User: How can a small helical protein grip a site that mixes exposed leucines, charged side chains and a glycine-rich loop offering mostly backbone? The target is the putative N-acetyltransferase YhbS from Sphingobacterium.

Target sequence: MEVRSAKLSDGPAIMNLVDQLGYPAELNTVENRLSILLSNRDIIVLVATVDERVVGWIQANYSISLETDYGVEIIGLVVDDKIRGHGVGAALIREAVAWARKKEAGFLRVRCNVVRTGSHLFYLKNDFTLCKEQKVFDRVL

Starting 84-residue minibinder: GLTIELFEERFRDDMPVILEYLKQFGINEEEFREMYGTMTPEEQERFAELMEGILEDGNNSAIPEFNPLQNKLIARWRAEKAAQ

Predicted starting complex, target first:
Amino acid sequence: MEVRSAKLSDGPAIMNLVDQLGYPAELNTVENRLSILLSNRDIIVLVATVDERVVGWIQANYSISLETDYGVEIIGLVVDDKIRGHGVGAALIREAVAWARKKEAGFLRVRCNVVRTGSHLFYLKNDFTLCKEQKVFDRVL
Amino acid sequence: GLTIELFEERFRDDMPVILEYLKQFGINEEEFREMYGTMTPEEQERFAELMEGILEDGNNSAIPEFNPLQNKLIARWRAEKAAQ
Repeated sequence: MEVRSAKLSDGPAIMNLVDQLGYPAELNTVENRLSILLSNRDIIVLVATVDERVVGWIQANYSISLETDYGVEIIGLVVDDKIRGHGVGAALIREAVAWARKKEAGFLRVRCNVVRTGSHLFYLKNDFTLCKEQKVFDRVL
Repeated sequence: GLTIELFEERFRDDMPVILEYLKQFGINEEEFREMYGTMTPEEQERFAELMEGILEDGNNSAIPEFNPLQNKLIARWRAEKAAQ
């Protein structure tokens, strides 16, 4: 099992993994987004591979703030349902931590839906701590 | 079913994480053992299976089933405790 930077040719595999989350996507959409993400030095997209097959991915964003330490936020983390016991999620997190340290970020953060508390077990196991709960307000444009 | 002793042995290395997680619901170790004892054998097996998948790799497909199961188990235990 290997973790590496994503490349545009990973688009179909990334699309299939996003679909497992219940967010079906078109290949053109995923490829366009991936192209934009890969060109941004403040974004990292990593894939995990087993026998050269992509079995997981993580996206993390580096952000700058006027008020707080600069940080990295995990935007998405997906591991293939069929790949168990290989530590793929932990390996993806470990490499995101390494990247965050290279950016000299003060923290690595993930936001979890409060009704999907099961994911909290995974992040607690991977050295995250619960720090706060927030309400999210959208304005449609 | 999976007895509490077998559960604690199966998850020995993860018990500190599990107990920290349970604090979010106001449940300590003794209360967890009480709640576990109210589970059917089928519930014990399924709870352990789903928890293992989540702890291993963040198994996203287990979470939609795990949360309703857990919420049901917690609510049922609290109702039984309040009726005592």

Advisor: It must cover greasy surface while repaying polar groups for the water they lose. All structures and outcomes here are computed, with no experiment behind them. Each round alters the template, the best design so far. Swapped residues are the binder's, and their contact partners are the target's.

User: Val17 in helix 1 rests on Leu124 and Lys125. Asn67 in helix 4 touches Arg116 and hydrogen-bonds to Thr117 and the Val115 and Gly118 backbone. Is Val17Asp with Asn67Trp beneficial, detrimental or neutral?

Advisor: Strongly detrimental, in the prediction. No reliable bound arrangement emerges. Charge against a leucine may be costly, but either swap could be responsible.

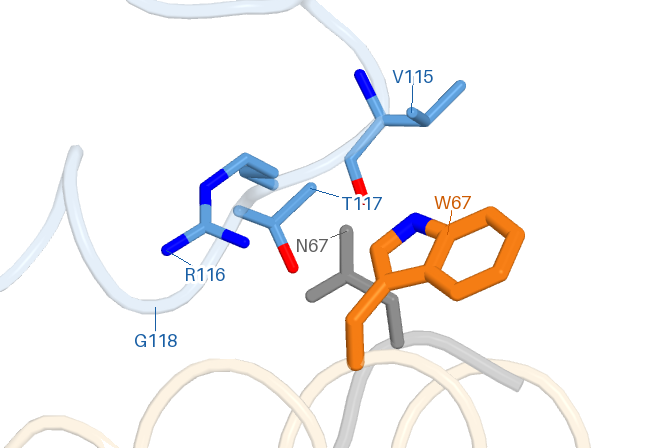
Asn67Trp near target Val115 to Gly118, with the old side chain gray, the new one orange and target residues blue. Dashes in these pictures mark polar contacts in a single prediction; the text follows the consensus of the predictions, so the two can differ.

User: Glu56 in helix 3 touches Gly85, and Phe66 in helix 4 meets Gly118 and Leu121. Classify binding after Glu56Thr with Phe66Met as increased, decreased or unchanged.

Advisor: Predicted binding is greatly decreased. The binder's placement is uncertain, leaving no contacts to explain why.

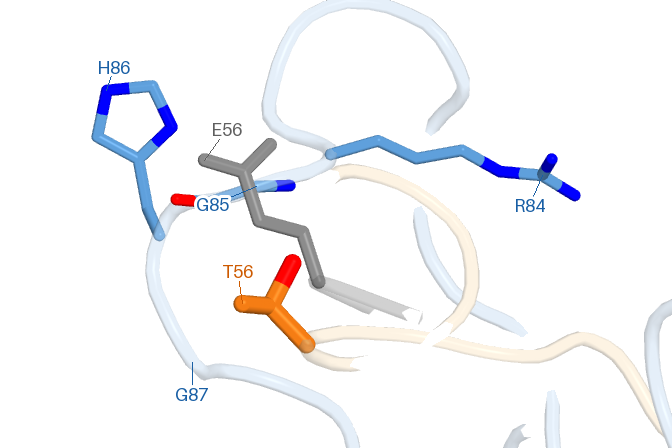
Glu56Thr beside target Arg84 to Gly87.

User: Asp57 in helix 3 hydrogen-bonds to the backbone of Gly85, Gly87 and Val88. What does Asp57Tyr do to the interaction?

Advisor: It loosens the modelled interaction. Tyrosine lies against Val79, Asp81 and Arg84 without those bonds. The loop's amides probably prefer a compact carboxylate.

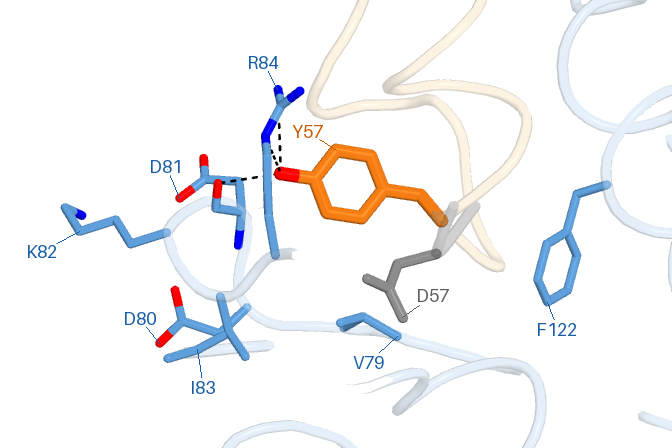
Asp57Tyr with target Val79, Asp81 and Arg84.

User: Does Asn67Val, replacing the amide that bonds around Thr117, make a weaker binder?

Advisor: No, predicted binding is about unchanged, and the template stays. Valine only grazes Val115, Thr117 and Gly118, and binder Gln70 loses its bond to Thr117. Asparagine's bonds may barely repay the cost of shedding water.

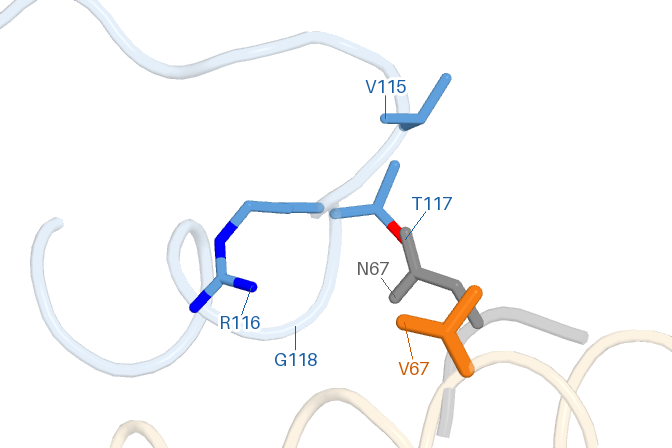
Asn67Val near target Val115 to Gly118.

User: Tyr21 in helix 1 bonds to Thr117 and contacts His120, Leu121 and Leu124. Asn60 in helix 4 touches target Leu21. Which label fits Tyr21Asn with Asn60Trp?

Advisor: Detrimental, as computed. Asn21 keeps only Leu121, while Trp60 reaches Leu77, Val79 and Phe122. Binder Asp57 also loses its Gly87 bond, so either lost coverage or crowding near the loop could matter.

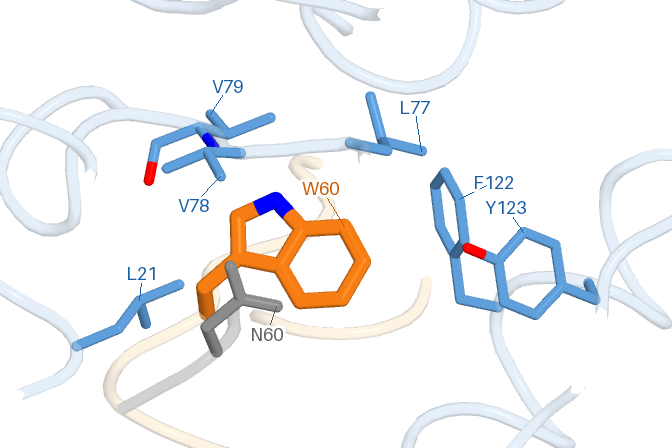
Asn60Trp among target Leu21, Leu77, Val79 and Phe122.

User: Classify Asn60Gln with Asn67Trp, replacing the asparagines at target Leu21 and around Thr117.

Advisor: Expected binding is decreased. Gln60 makes only glancing contacts, and Trp67 leans on Val115 and Thr117 without hydrogen bonds. Since valine is tolerated at 67, bulk at either position seems likelier to blame than those missing bonds.

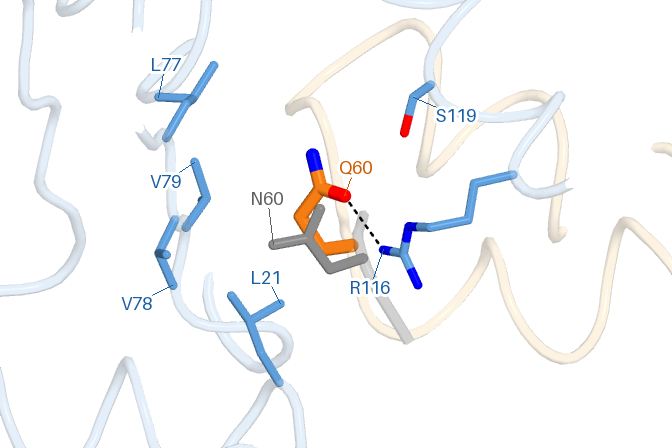
Asn60Gln among target Leu21, Leu77, Arg116 and Ser119.

User: Phe25 in helix 1 touches Thr117, and Asp57 holds the glycine-rich loop. What do Phe25Val and Asp57Trp do together?

Advisor: They loosen the predicted interaction. Val25 still reaches Thr117, but Trp57 merely rests on Arg84. As with tyrosine, losing the backbone bonds is a likely cause, though Val25 may contribute.

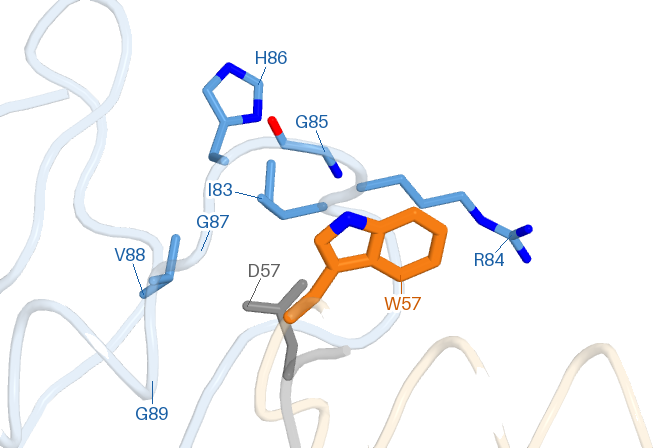
Asp57Trp beside target Ile83 to Gly89.

User: In helix 1, Val17 meets Leu124 and Lys125, while Ile18 brushes Leu121. Does Val17Ala with Ile18Ala weaken binding?

Advisor: Yes, it is predicted to be much weaker. The alanines keep the same partners, so their contacts explain little. Smaller side chains may leave the helix poorly supported.

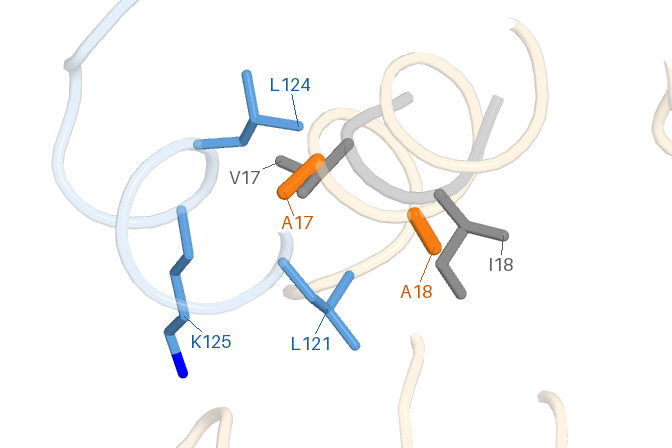
Val17Ala and Ile18Ala facing target Leu121, Leu124 and Lys125.

User: Gly53 in helix 3 has no lasting contact, and Asn67 bonds around Thr117. Choose a label for Gly53Ser with Asn67Asp.

Advisor: Beneficial, by prediction, and both enter the template. Asp67 bonds to Thr117 and the backbone of Thr117 and Gly118. Ser53 skims Arg84, which gains a salt bridge from binder Glu49. Thr117 begins a target helix whose free amides should welcome negative charge, but neither swap is tested alone.

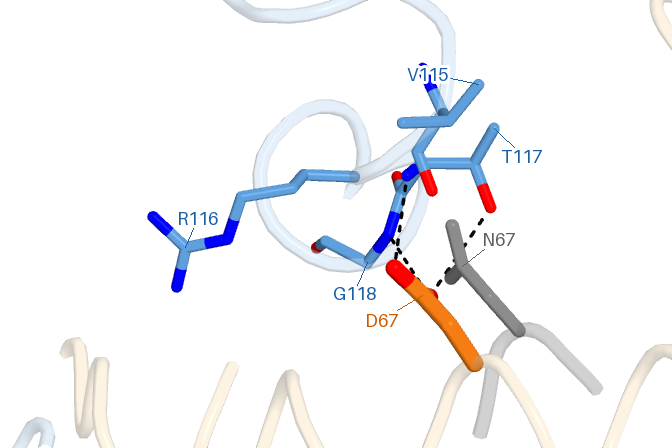
Asn67Asp near target Val115 to Gly118.

User: Gln24 in helix 1 bonds to His120, and Ser61 in helix 4 touches Asp81. How would you classify Gln24Glu with Ser61Ala?

Advisor: Computed binding is increased, so both carry forward. Glu24 keeps the bond and adds packing against His120, while Ala61 stays on Asp81. Binder Glu49 loses its salt bridge. A carboxylate may suit histidine better, or alanine may steady its own helix.

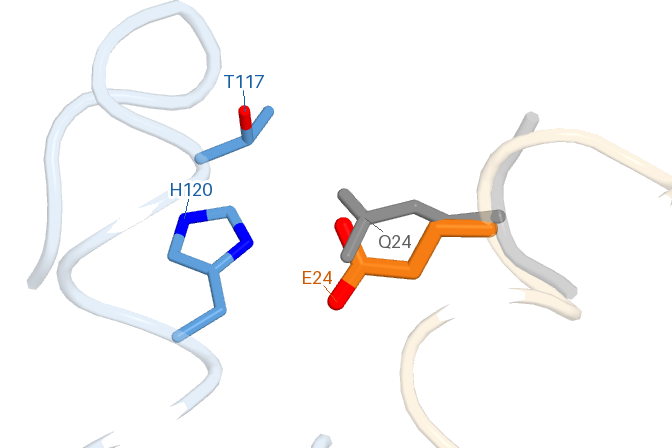
Gln24Glu with target Thr117 and His120.

User: Tyr21 spans Thr117, His120, Leu121 and Leu124. Say what Tyr21Val does.

Advisor: It loosens the modelled interaction. Valine loses the Thr117 hydrogen bond and the Leu124 contact, suggesting that tyrosine's reach helps, at least in this template.

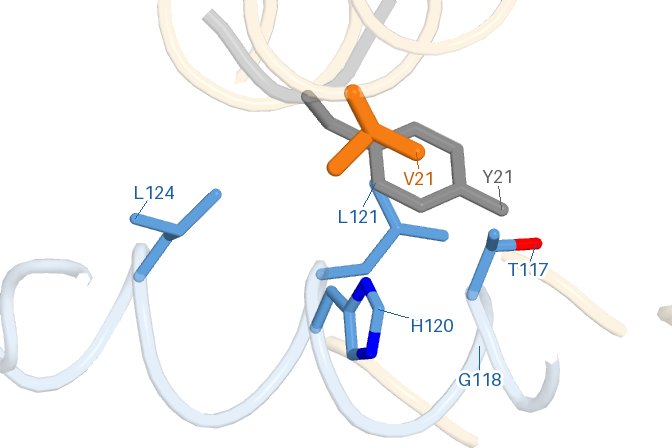
Tyr21Val facing target Thr117, His120, Leu121 and Leu124.

User: Pro64 in helix 4 has no regular partner. Does Pro64Asp make a weaker binder?

Advisor: No, a stronger one is predicted, and it becomes the template. Asp64 forms a salt bridge with Arg116. Binder Asp57 and Asn59 gain bonds to the target backbone, while binder Leu55 and Asn60 lose hydrogen bonds. Charge pairing probably helps, and removing proline may also relax the helix.

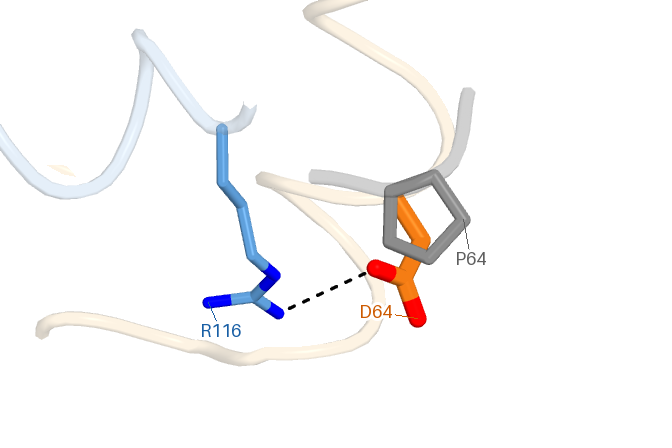
Pro64Asp beside target Arg116.

User: Met51 in helix 3 touches Leu121, and Tyr21 still reaches from Thr117 to Leu124. Which label suits Tyr21Val with Met51Ile?

Advisor: Roughly neutral, as modelled, and neither is kept. Both new residues contact Leu121, and Val21 also meets His120. Ile51 or the newer template might cushion the loss of tyrosine, but the contacts don't settle it.

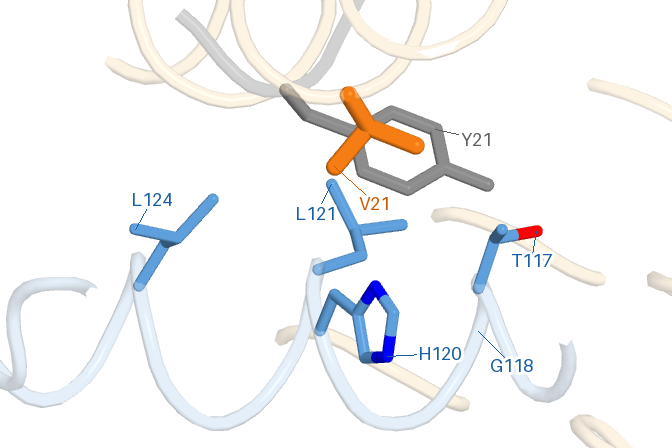
Tyr21Val near target Thr117, His120, Leu121 and Leu124.

User: Leu55 in helix 3 lies on Leu121 and Lys125, and Gly58 in the following loop grazes Val79 and Phe122. Classify Leu55Ile with Gly58Asp.

Advisor: Predicted binding is decreased. Ile55 keeps its partners, and Asp58 bonds to Ser119 and touches Phe122. However, binder Ile54 loses Phe122 and binder Asn59 loses its Asp80 bond. A crowded loop or isoleucine's branching in the helix could outweigh the gains.

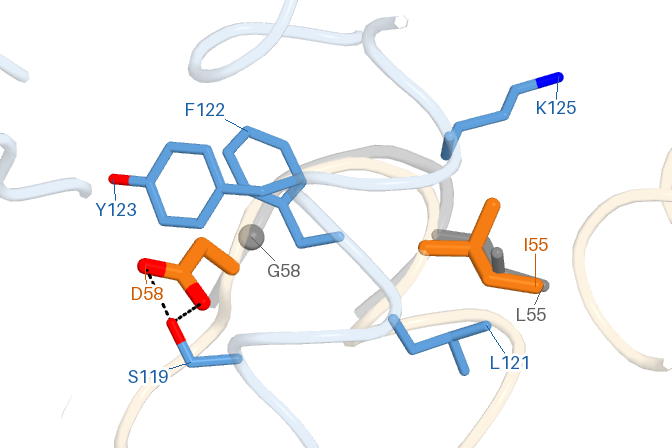
Leu55Ile and Gly58Asp near target Ser119, Leu121, Phe122 and Lys125.

User: Gly26 in a loop and Trp77 in helix 4 lack stable target contacts. What does Gly26Asn with Trp77Tyr do?

Advisor: Nothing notable; the predicted interaction holds and the template stays. Neither replacement engages the target, which is probably why.

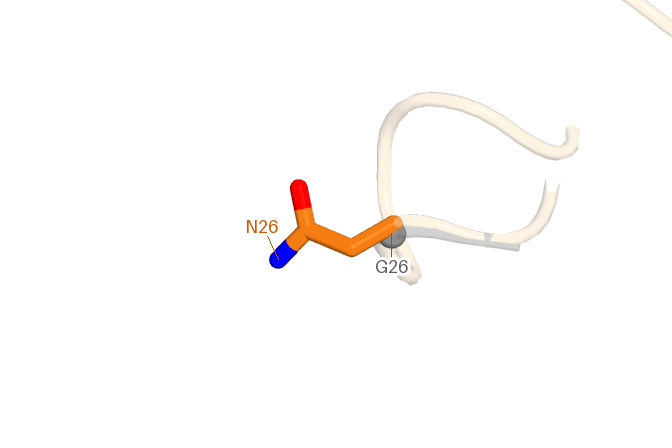
Gly26Asn, with no target residue close enough to draw.

User: Glu49 in helix 3 brushes Arg84, and Asp64 pairs with Arg116. Does Glu49Gln with Asp64Glu weaken binding?

Advisor: No, computed binding is about unchanged, and neither is adopted. Gln49 has no consistent partner, while Glu64 preserves the salt bridge, suggesting that charge matters more than length there.

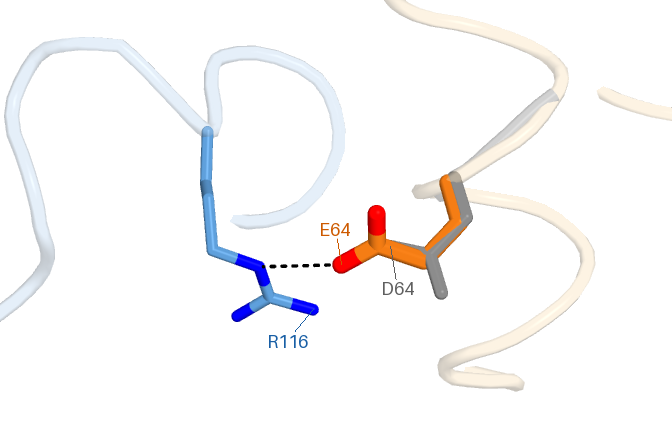
Asp64Glu beside target Arg116.

User: Met51 rests on Leu121. Choose a label for Met51Ile alone.

Advisor: Essentially neutral in the prediction, so methionine stays. Isoleucine also covers Leu121, and either greasy side chain seems adequate.

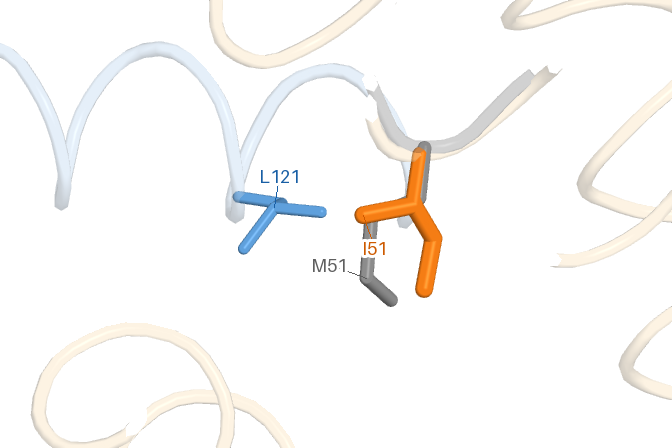
Met51Ile against target Leu121.

User: Glu80 in helix 4 makes no persistent target contact. Classify Glu80Leu.

Advisor: Expected binding is about unchanged, and the swap is not kept. Leucine finds no partner either, presumably lying outside the interface.

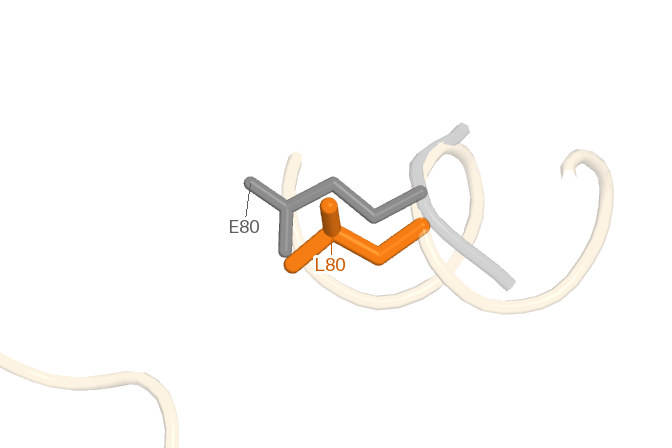
Glu80Leu, with no target residue near enough to show.

User: Which design comes out best, and what does this target want?

Advisor: The best design is: GLTIELFEERFRDDMPVILEYLKEFGINEEEFREMYGTMTPEEQERFAELMESILEDGNNAAIDEFDPLQNKLIARWRAEKAAQ

It carries Gln24Glu, Gly53Ser, Ser61Ala, Pro64Asp and Asn67Asp, and is predicted to bind far better than the start, with a confidently modelled interface.

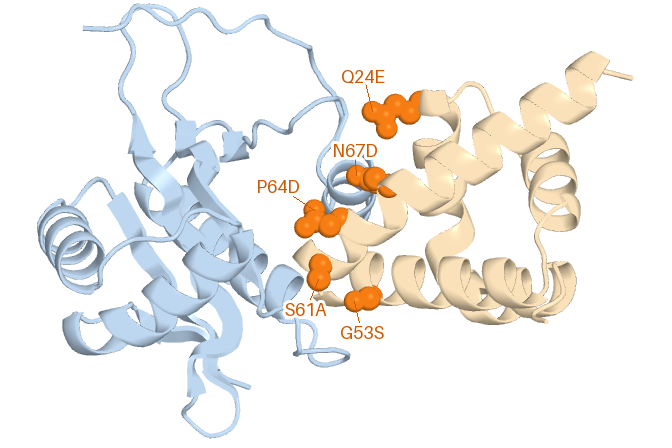
The final complex, with the target pale blue, the binder pale orange and side chains that differ from the start as orange spheres.

The predictions favor well-placed carboxylates on the binder: Asp57 against the backbone of the glycine-rich loop, and aspartate or glutamate at 64 beside target Arg116. Asp67 at the start of the target helix and Glu24 at target His120 fit this picture, though each arrives with a second swap.

They also favor hydrophobic cover over target Leu121, Phe122 and Leu124, supplied by binder Val17, Tyr21, Ile54, Leu55 and methionine or isoleucine at 51. Tyrosine is the safest choice at 21, although valine passes in one setting.

They disfavor aromatic rings at binder position 57. On the less certain evidence of paired swaps, they also argue against charging 17, shrinking 17 and 18, enlarging 58 or 60, and combining Glu56Thr with Phe66Met.